A tryptophan on a strand of the target, a cupin domain-containing protein, lay at the center of the site considered here. A glutamate sat beside it, and nearby loops supplied nonpolar side chains and several lysines. The binder was a helical miniprotein of 69 residues. Every structure, outcome and effect on binding described below was predicted by computation, and none was measured.

Target sequence: MQIVEKAGTHGSFKGDAKIFSGEVKVEMMFKANEWRNFSGGLVEFSKGARSAWHTHPKGQTLIVTEGEIITKAEGQKAIIAKKGDVISCPVGVKHFHGASDTSAGAHIALTSEINGKNVEWLELVSDEEYEKALKEARN

Starting binder sequence: DDDLRRVVEALAPQLRARGIDPDELLRLARRIDPARYERNVAAQLQFGDSEESILDYLRRAYEEARRAQ

Backbone model:
């Protein structure tokens, strides 16, 4: 049966400081189920905020919904994605995402899972690493 | 820093039922990479669907930690 899950009715919470730097608001929009192997979340970053480094055992797809999102995969040049852009995060690639240092940004995260696992959180992104990624993305 | 201890203590019977010694899990996690285990437990508490998802993370963490010693 088709259902409509109304925007804003899932509740939101402040992202835990152990896995986010800066102010991050998260809403879990939907969960994986028997016919869908991915979850959906809305993640809103205040300026300067970003996730820790992390990996996804079955990958992740981000859709930028507001402002700009810096995205960095280990070993690759950081990129700033804009509203409407899609960021594809392949299996096992260490990466992070966040807002720019000058404005807020938001994205939907579609995160696939395998055997109940969809993420492994690694170290926080230091201010130095974050600033370096911004410089990379702007050059 | 308290999330790993608190969760492991709360789930100790379930961990033992799976052949996992809660005291050994805590000892290994603290020695090997305490910040990583605290971080992922915090994530499971915030994003996890069920007690089973937390137990599965702890089982994988335990197996990984034992291989690393």
């Amino acid at each position: 049966m088709q259902i409509v899950e109304k925007a804003g009715t899932h509740g939101s919470f402040k992202g835990d400081a152990k896995i986010f730097s800066g102010e991050v608001k998260v809403e879990m929009m939907f969960k994986a189920n028997e016919w869908r192997n991915f979850s959906g979340g809305l993640v809103e970053f205040s300026k300067g905020a970003r996730s820790a480094w992390h990996t996804h055992p079955k990958g992740q797809t981000l859709i930028v919904t507001e402002g700009e999102i810096i995205t960095k995969a280990e070993g690759q040049k950081a990129i700033i994605a804009k509203k409407g852009d899609v960021i594809s995060c392949p299996v096992g690639v260490k990466h992070f995402h966040g807002a720019s240092d000058t404005s807020a940004g938001a994205h939907i995260a579609l995160t696939s899972e395998i055997n109940g696992k969809n993420v492994e959180w690694l170290e926080l992104v230091s201010d130095e690493e974050y600033e370096k990624a911004l410089k990379e993305a702007r050059n | 820093d308290d999330d790993l201890r608190r969760v492991v203590e709360a789930l100790a019977p379930q961990l033992r039922a799976r052949g996992i010694d809660p005291d050994e899990l805590l000892r290994l996690a603290r020695r090997i990479d305490p910040a990583r285990y605290e971080r992922n437990v915090a994530a499971q508490l915030q994003f996890g669907d069920s007690e089973e998802s937390i137990l599965d993370y702890l089982r994988r963490a335990y197996e990984e930690a034992r291989r690393a010693q």

The binder's third helix made most of the starting contacts. Its Arg39, Asn40 and Ala43 surrounded the target's Trp121, while its Gln46 and Phe47 lay against the target's Phe13. Binder residues Asp3 and Glu38 formed salt bridges with target Lys18, as did binder Arg36 with target Glu120 and binder Asp49 with target Lys31. Each variant was compared with the parent sequence, meaning the best design up to that point.

With arginine in place of the binder's Glu38, the variant was inferior by the score. Glutamate had paired with the target's Lys18, whereas arginine only grazed it, and binder residues Arg39, Ala42 and Phe47 each lost a packing contact. A positive charge next to the lysine probably unsettled this part of the helix.

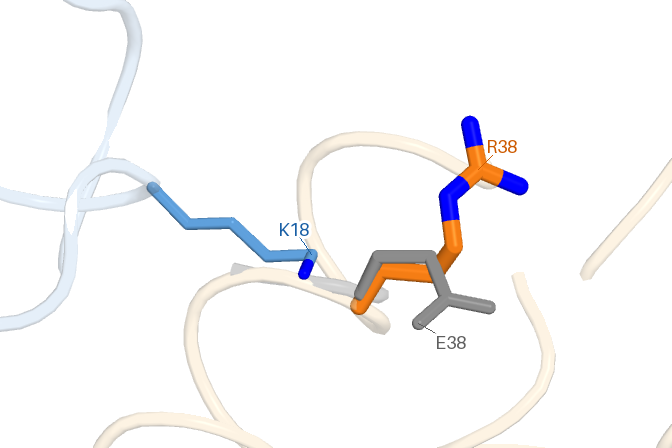
Arginine in place of Glu38 near target Lys18, with the old side chain gray, the new one orange and the target's residues blue. The close-ups each come from a single predicted structure, whose polar contacts are dashed; a bond that most other predictions lack is treated as absent in the text.

Aspartate in place of Asn40, together with glutamine in place of Arg60, proved far inferior by the score. No reliable complex was predicted. The binder's Asn40 had hydrogen-bonded to target Glu120 and to the backbone of Trp121, and its Arg60 had rested near the like-charged target Lys117. Aspartate cannot donate hydrogen bonds as an amide does and might repel Glu120, although the two edits were not separated.

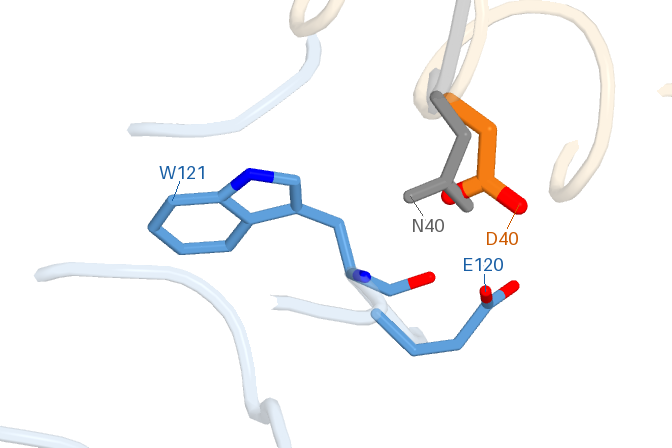
Aspartate in place of Asn40, laid onto the parent's pose beside target Glu120 and Trp121.

Methionine in place of Ala43 was also far inferior, and its position on the target was uncertain. The binder's alanine had fitted against target Ile19 and Trp121. Methionine is likewise nonpolar but much longer, which suggested that room was limited where the helix approached these residues.

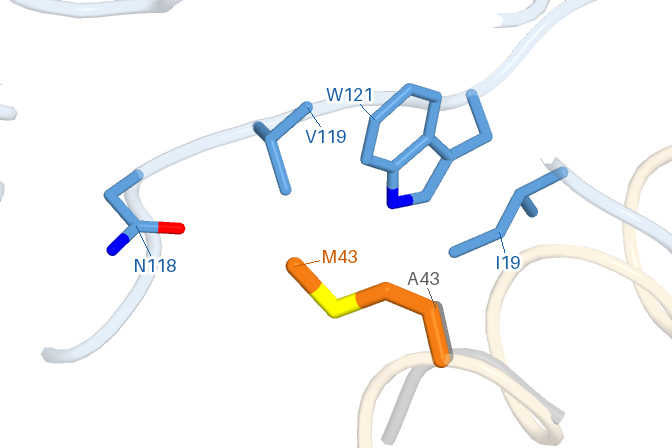
Methionine in place of Ala43, with target Ile19, Asn118, Val119 and Trp121.

Glutamine in place of Glu38 left the score essentially unchanged. The amide lay against target Lys18 without a salt bridge, and the binder's Arg36 lost touch with target Leu122. The glutamate's ion pair apparently contributed little, since a neutral side chain was tolerated where a positive one had been costly.

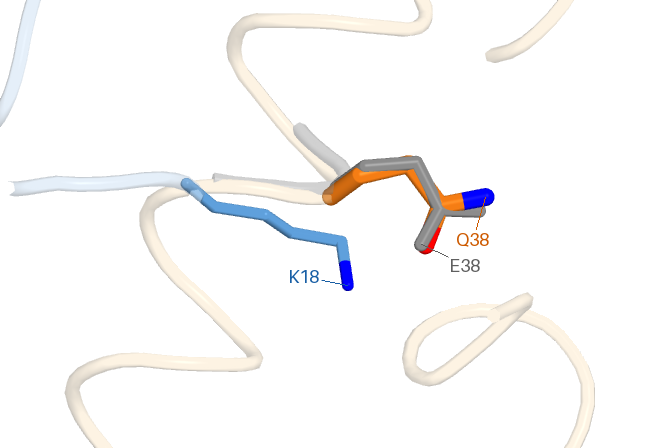
Glutamine in place of Glu38, beside target Lys18.

A variant carrying valine in place of Ile32 and alanine in place of Ser53 was superior by the score, and became the parent sequence. Neither binder position had made steady contact with the target, and afterward only Ala53 brushed target Gly116. The binder's Arg36 stopped packing against target Glu120 and Leu122, and its Glu38 lost the salt bridge to Lys18. These contacts did not explain the gain. Alanine favors helices more than serine does and may have steadied the fourth helix, but neither edit could be credited alone.

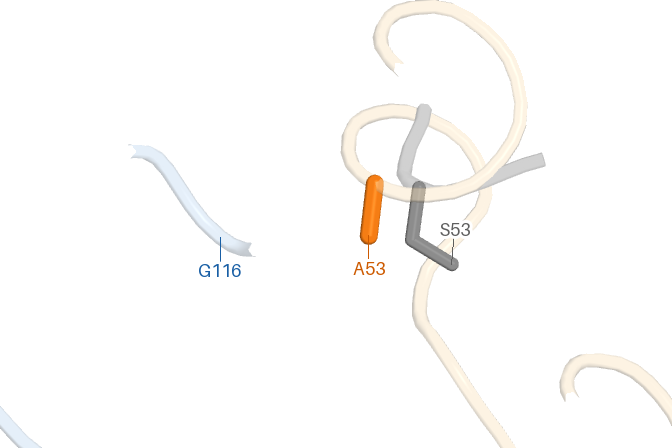
Alanine in place of Ser53, near target Gly116.

Tryptophan in place of Arg39, combined with histidine in place of Gln46, gave a far inferior variant with no dependable pose. The binder's Arg39 had stretched across target Lys18, Ile19, Trp121 and Leu122, hydrogen-bonding to the backbone of Lys18 and Leu122. Its Gln46 had packed against target Phe13, Gly15 and Asp16 and bonded to the backbone of Lys14 and Asp16. Rigid rings were unlikely to reproduce the reach of these flexible side chains, though either edit might have caused the loss.

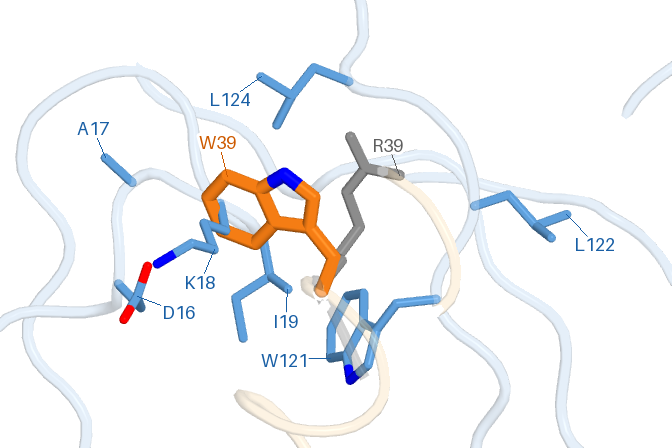
Tryptophan in place of Arg39, laid onto the parent's pose among target residues including Lys18, Ile19, Trp121 and Leu122.

Putting glutamine in place of Arg59 made no appreciable difference to the score. Neither side chain at this position on the binder's fourth helix touched the target steadily, although binder Arg36 regained its packing against target Glu120. The edit was not retained.

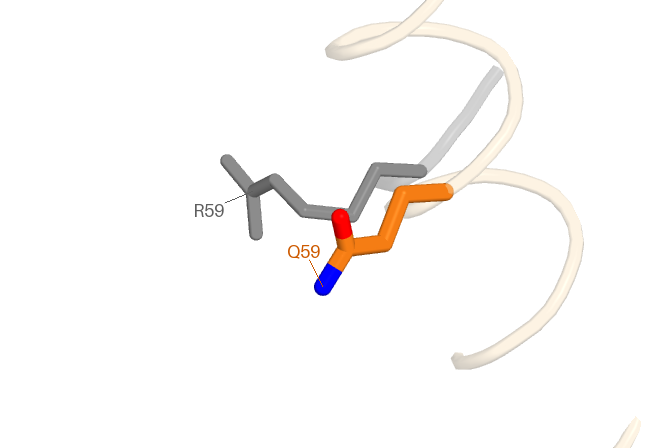
Glutamine in place of Arg59, with no target residue near enough to be drawn.

Tyrosine in place of Asn40 was far inferior by the score, and the binder could no longer be placed with confidence. This single edit showed that the position was sensitive in its own right. A large ring probably could not fit where the small amide had bonded to both target Glu120 and the Trp121 backbone.

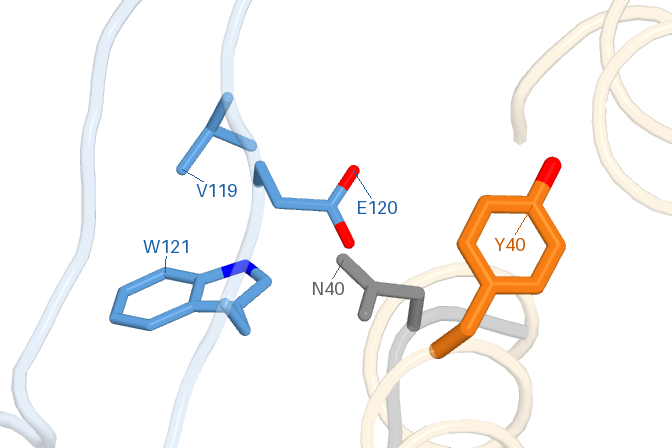
Tyrosine in place of Asn40, with target Val119, Glu120 and Trp121.

With isoleucine in place of Val41, the design was superior by the score, and the edit entered the parent sequence. Neither residue made steady contact with the target, but the binder's Tyr57 gained a hydrogen bond to target Glu120. The extra carbon may have adjusted packing within the binder and so brought its fourth helix into a better position.

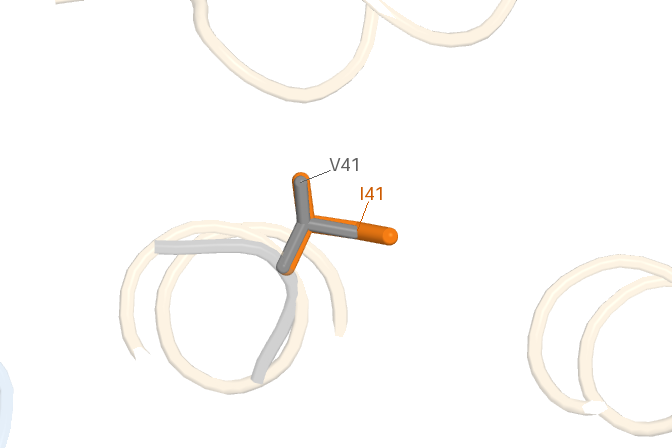
Isoleucine in place of Val41, with no target residue close enough to appear.

Glutamate in place of Asp1 scored about level with the parent sequence and was not kept. The aspartate at the binder's tip had no steady partner, and the longer glutamate only skimmed target Lys18. Binder Tyr57 also came to rest against target Lys117, without evident benefit.

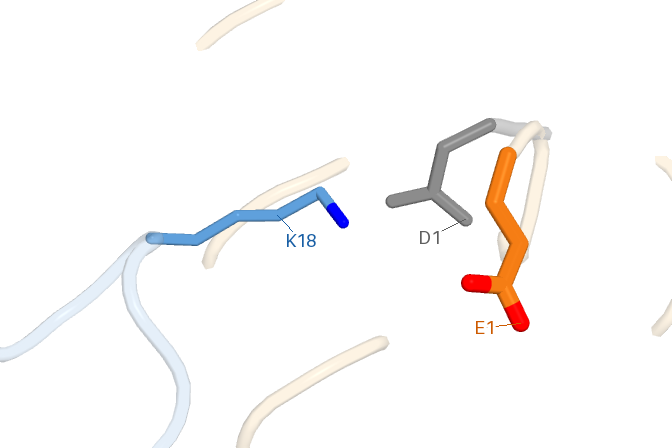
Glutamate in place of Asp1, near target Lys18.

Aspartate in place of Glu38 yielded a superior variant, which became the parent sequence. By this stage the binder's glutamate merely packed against target Lys18, whereas aspartate formed a salt bridge with it. Binder Asn40 added packing against target Glu120, while Ala53 left target Gly116. The shorter acid presumably held its charge in a more useful place, with less flexibility to surrender on pairing.

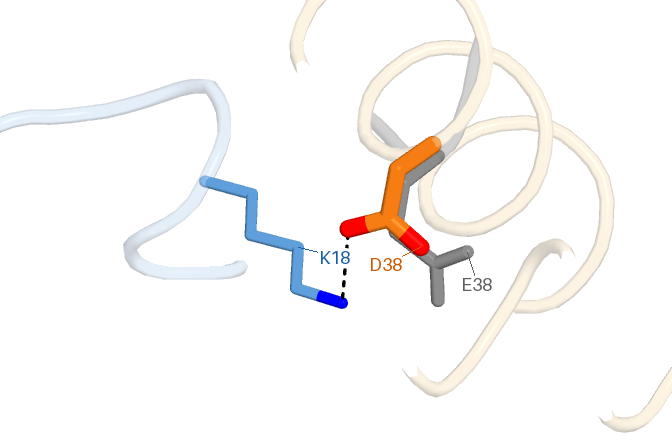
Aspartate in place of Glu38, beside target Lys18.

The pairing of glutamine in place of Asp3 with lysine in place of Asn40 was far inferior by the score. It produced no trustworthy complex. The first edit removed a charge that had paired with target Lys18, and the second removed the amide bonded to target Glu120 and Trp121. Lysine might have seemed a natural partner for Glu120, but it was probably too long to keep the backbone bond. The share of each edit remained unknown.

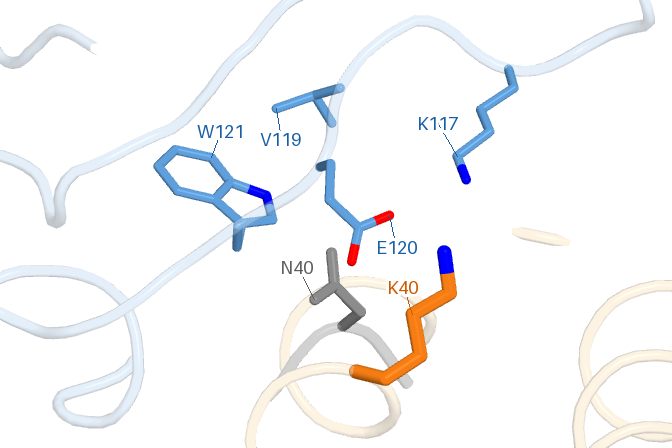
Lysine in place of Asn40, with target Lys117, Val119, Glu120 and Trp121.

Tyrosine in place of Arg36 and leucine in place of Asn40 together made the design far inferior, again leaving its pose unresolved. Both original binder residues had engaged target Glu120, one by a salt bridge and the other by a hydrogen bond. Leucine is close to asparagine in size, but its side chain forms no hydrogen bonds. Losing two polar partners of the glutamate at once was a plausible cause.

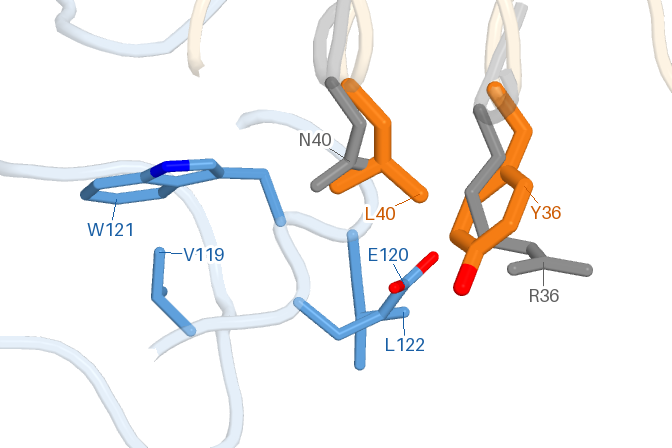
Leucine in place of Asn40 and tyrosine in place of Arg36, laid onto the parent's pose beside target Val119, Glu120, Trp121 and Leu122.

Lysine in place of Asp38, with alanine in place of Tyr57, was far inferior by the score. No convincing arrangement with the target emerged. One edit set a positive charge where the binder had paired with target Lys18, and the other removed the ring and hydroxyl that had met target Glu120. The former echoed the earlier result with arginine, but both could have contributed.

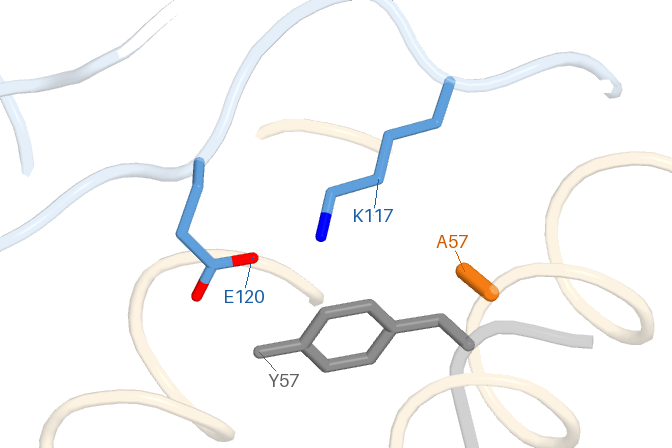
Alanine in place of Tyr57, with target Lys117 and Glu120.

When aspartate stood in place of Arg39, the variant was far inferior and lacked a credible pose. A short acid could neither span the surface from target Lys18 to Leu122 nor donate the arginine's hydrogen bonds to their backbone. Since this edit came alone, it showed the position's importance more directly than the variant containing tryptophan had.

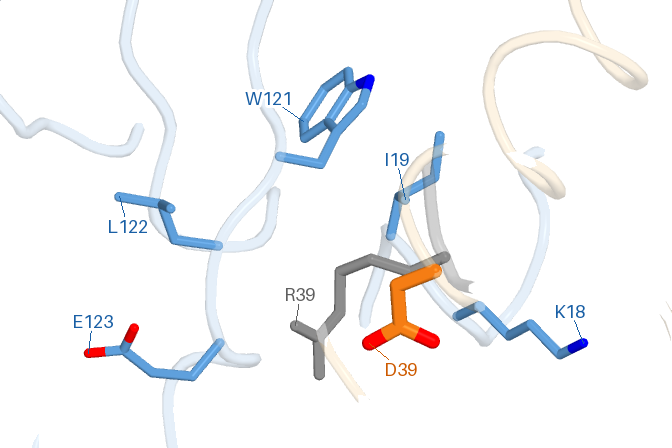
Aspartate in place of Arg39, laid onto the parent's pose with target Lys18, Ile19, Trp121, Leu122 and Glu123.

Glutamate in place of both Asp2 and Asp38 proved far inferior by the score. In the parent sequence, each aspartate formed a salt bridge with target Lys18. Afterward the binder's Glu2 had no steady contact, its Glu38 only packed against the lysine, and its Asn40 no longer packed against target Glu120. The charges were unchanged, so side-chain length appeared to matter. This agreed with the earlier gain from Asp38, though the effect at position 2 was not isolated.

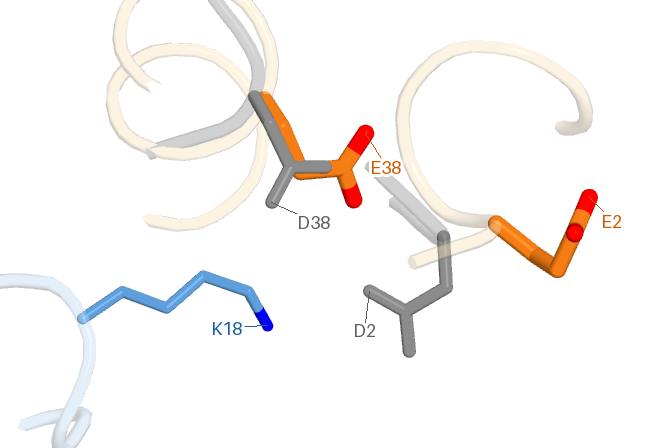
Glutamate in place of Asp38 and of Asp2, with target Lys18.

Tryptophan in place of Tyr57 was inferior by the score. Like tyrosine, it packed against target Glu120 and hydrogen-bonded to it. However, binder Asn40 lost its packing against that glutamate, while binder Ala42 gained contact with target Lys18. The larger ring may have shifted the interface, although the contacts explained the decline only in part.

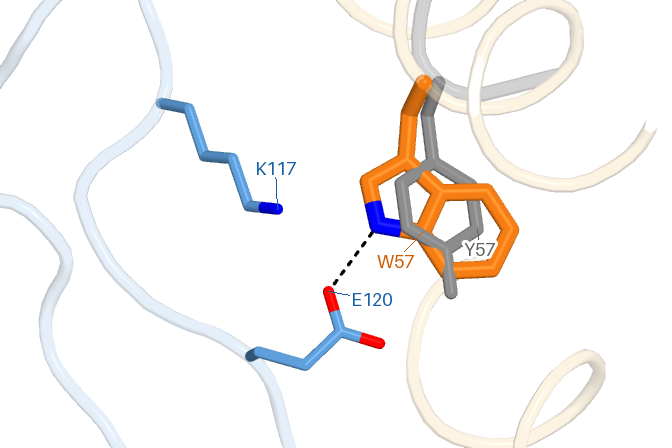
Tryptophan in place of Tyr57, with target Lys117 and Glu120.

A variant with methionine in place of Ala43 and lysine in place of Arg60 came out far inferior by the score. Methionine kept contact with target Ile19 and Trp121 and reached Asp16. Lysine just brushed target Asn115, whereas arginine had lain near Lys117. Binder Ala53 and Tyr57 gained packing, but the binder lost the Asp3 salt bridge to target Lys18, the packing of Arg39 on Leu122 and that of Gln46 on Gly15. Methionine had already been damaging alone, so crowding at position 43 was the likelier cause.

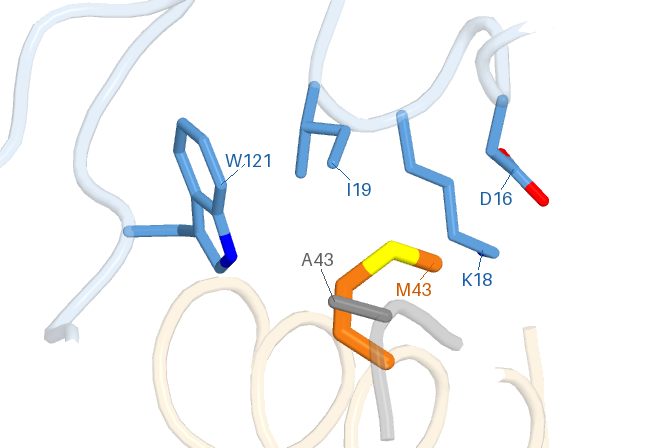
Methionine in place of Ala43, with target Asp16, Lys18, Ile19 and Trp121.

The best design overall carried valine in place of Ile32, aspartate in place of Glu38, isoleucine in place of Val41 and alanine in place of Ser53. It was far superior to the starting design by the score, and its interface was predicted with confidence.

Final binder sequence: DDDLRRVVEALAPQLRARGIDPDELLRLARRVDPARYDRNIAAQLQFGDSEEAILDYLRRAYEEARRAQ

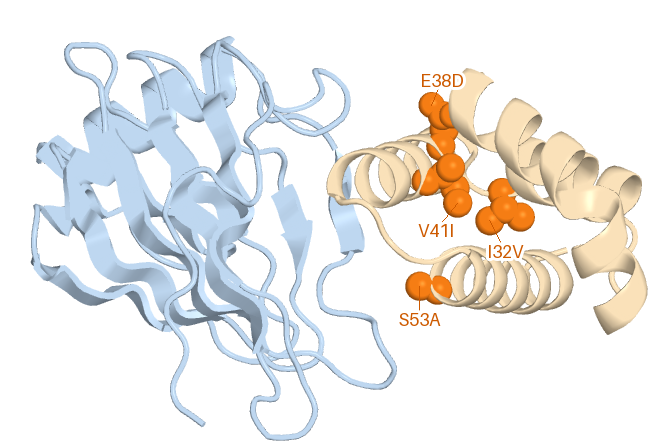
The whole final complex, with the target pale blue, the binder pale orange and the side chains that differ from the start as orange spheres.

The predictions favored a binder whose third helix fitted closely around the target's Trp121. This called for a long hydrogen-bond donor, Arg39, to reach the target backbone, a small amide, Asn40, to join Glu120 and Trp121, and a small nonpolar residue, Ala43, against Ile19 and Trp121. Binder Gln46 bonded to the target's loop backbone, and binder Phe47 covered target Phe13, Val26 and Met28, although neither was edited alone.

Around this center, the predictions favored short acids facing target Lys18, most clearly binder Asp38, accompanied by Asp2 and Asp3. Target Glu120 was met by binder Arg36 and Tyr57, with tyrosine preferred to tryptophan, and isoleucine was preferred to valine at binder position 41, away from the contact surface. The changes to avoid, by these predictions, were a positive charge at binder position 38, added bulk at 43, and loss of the arginine at 39 or the asparagine at 40.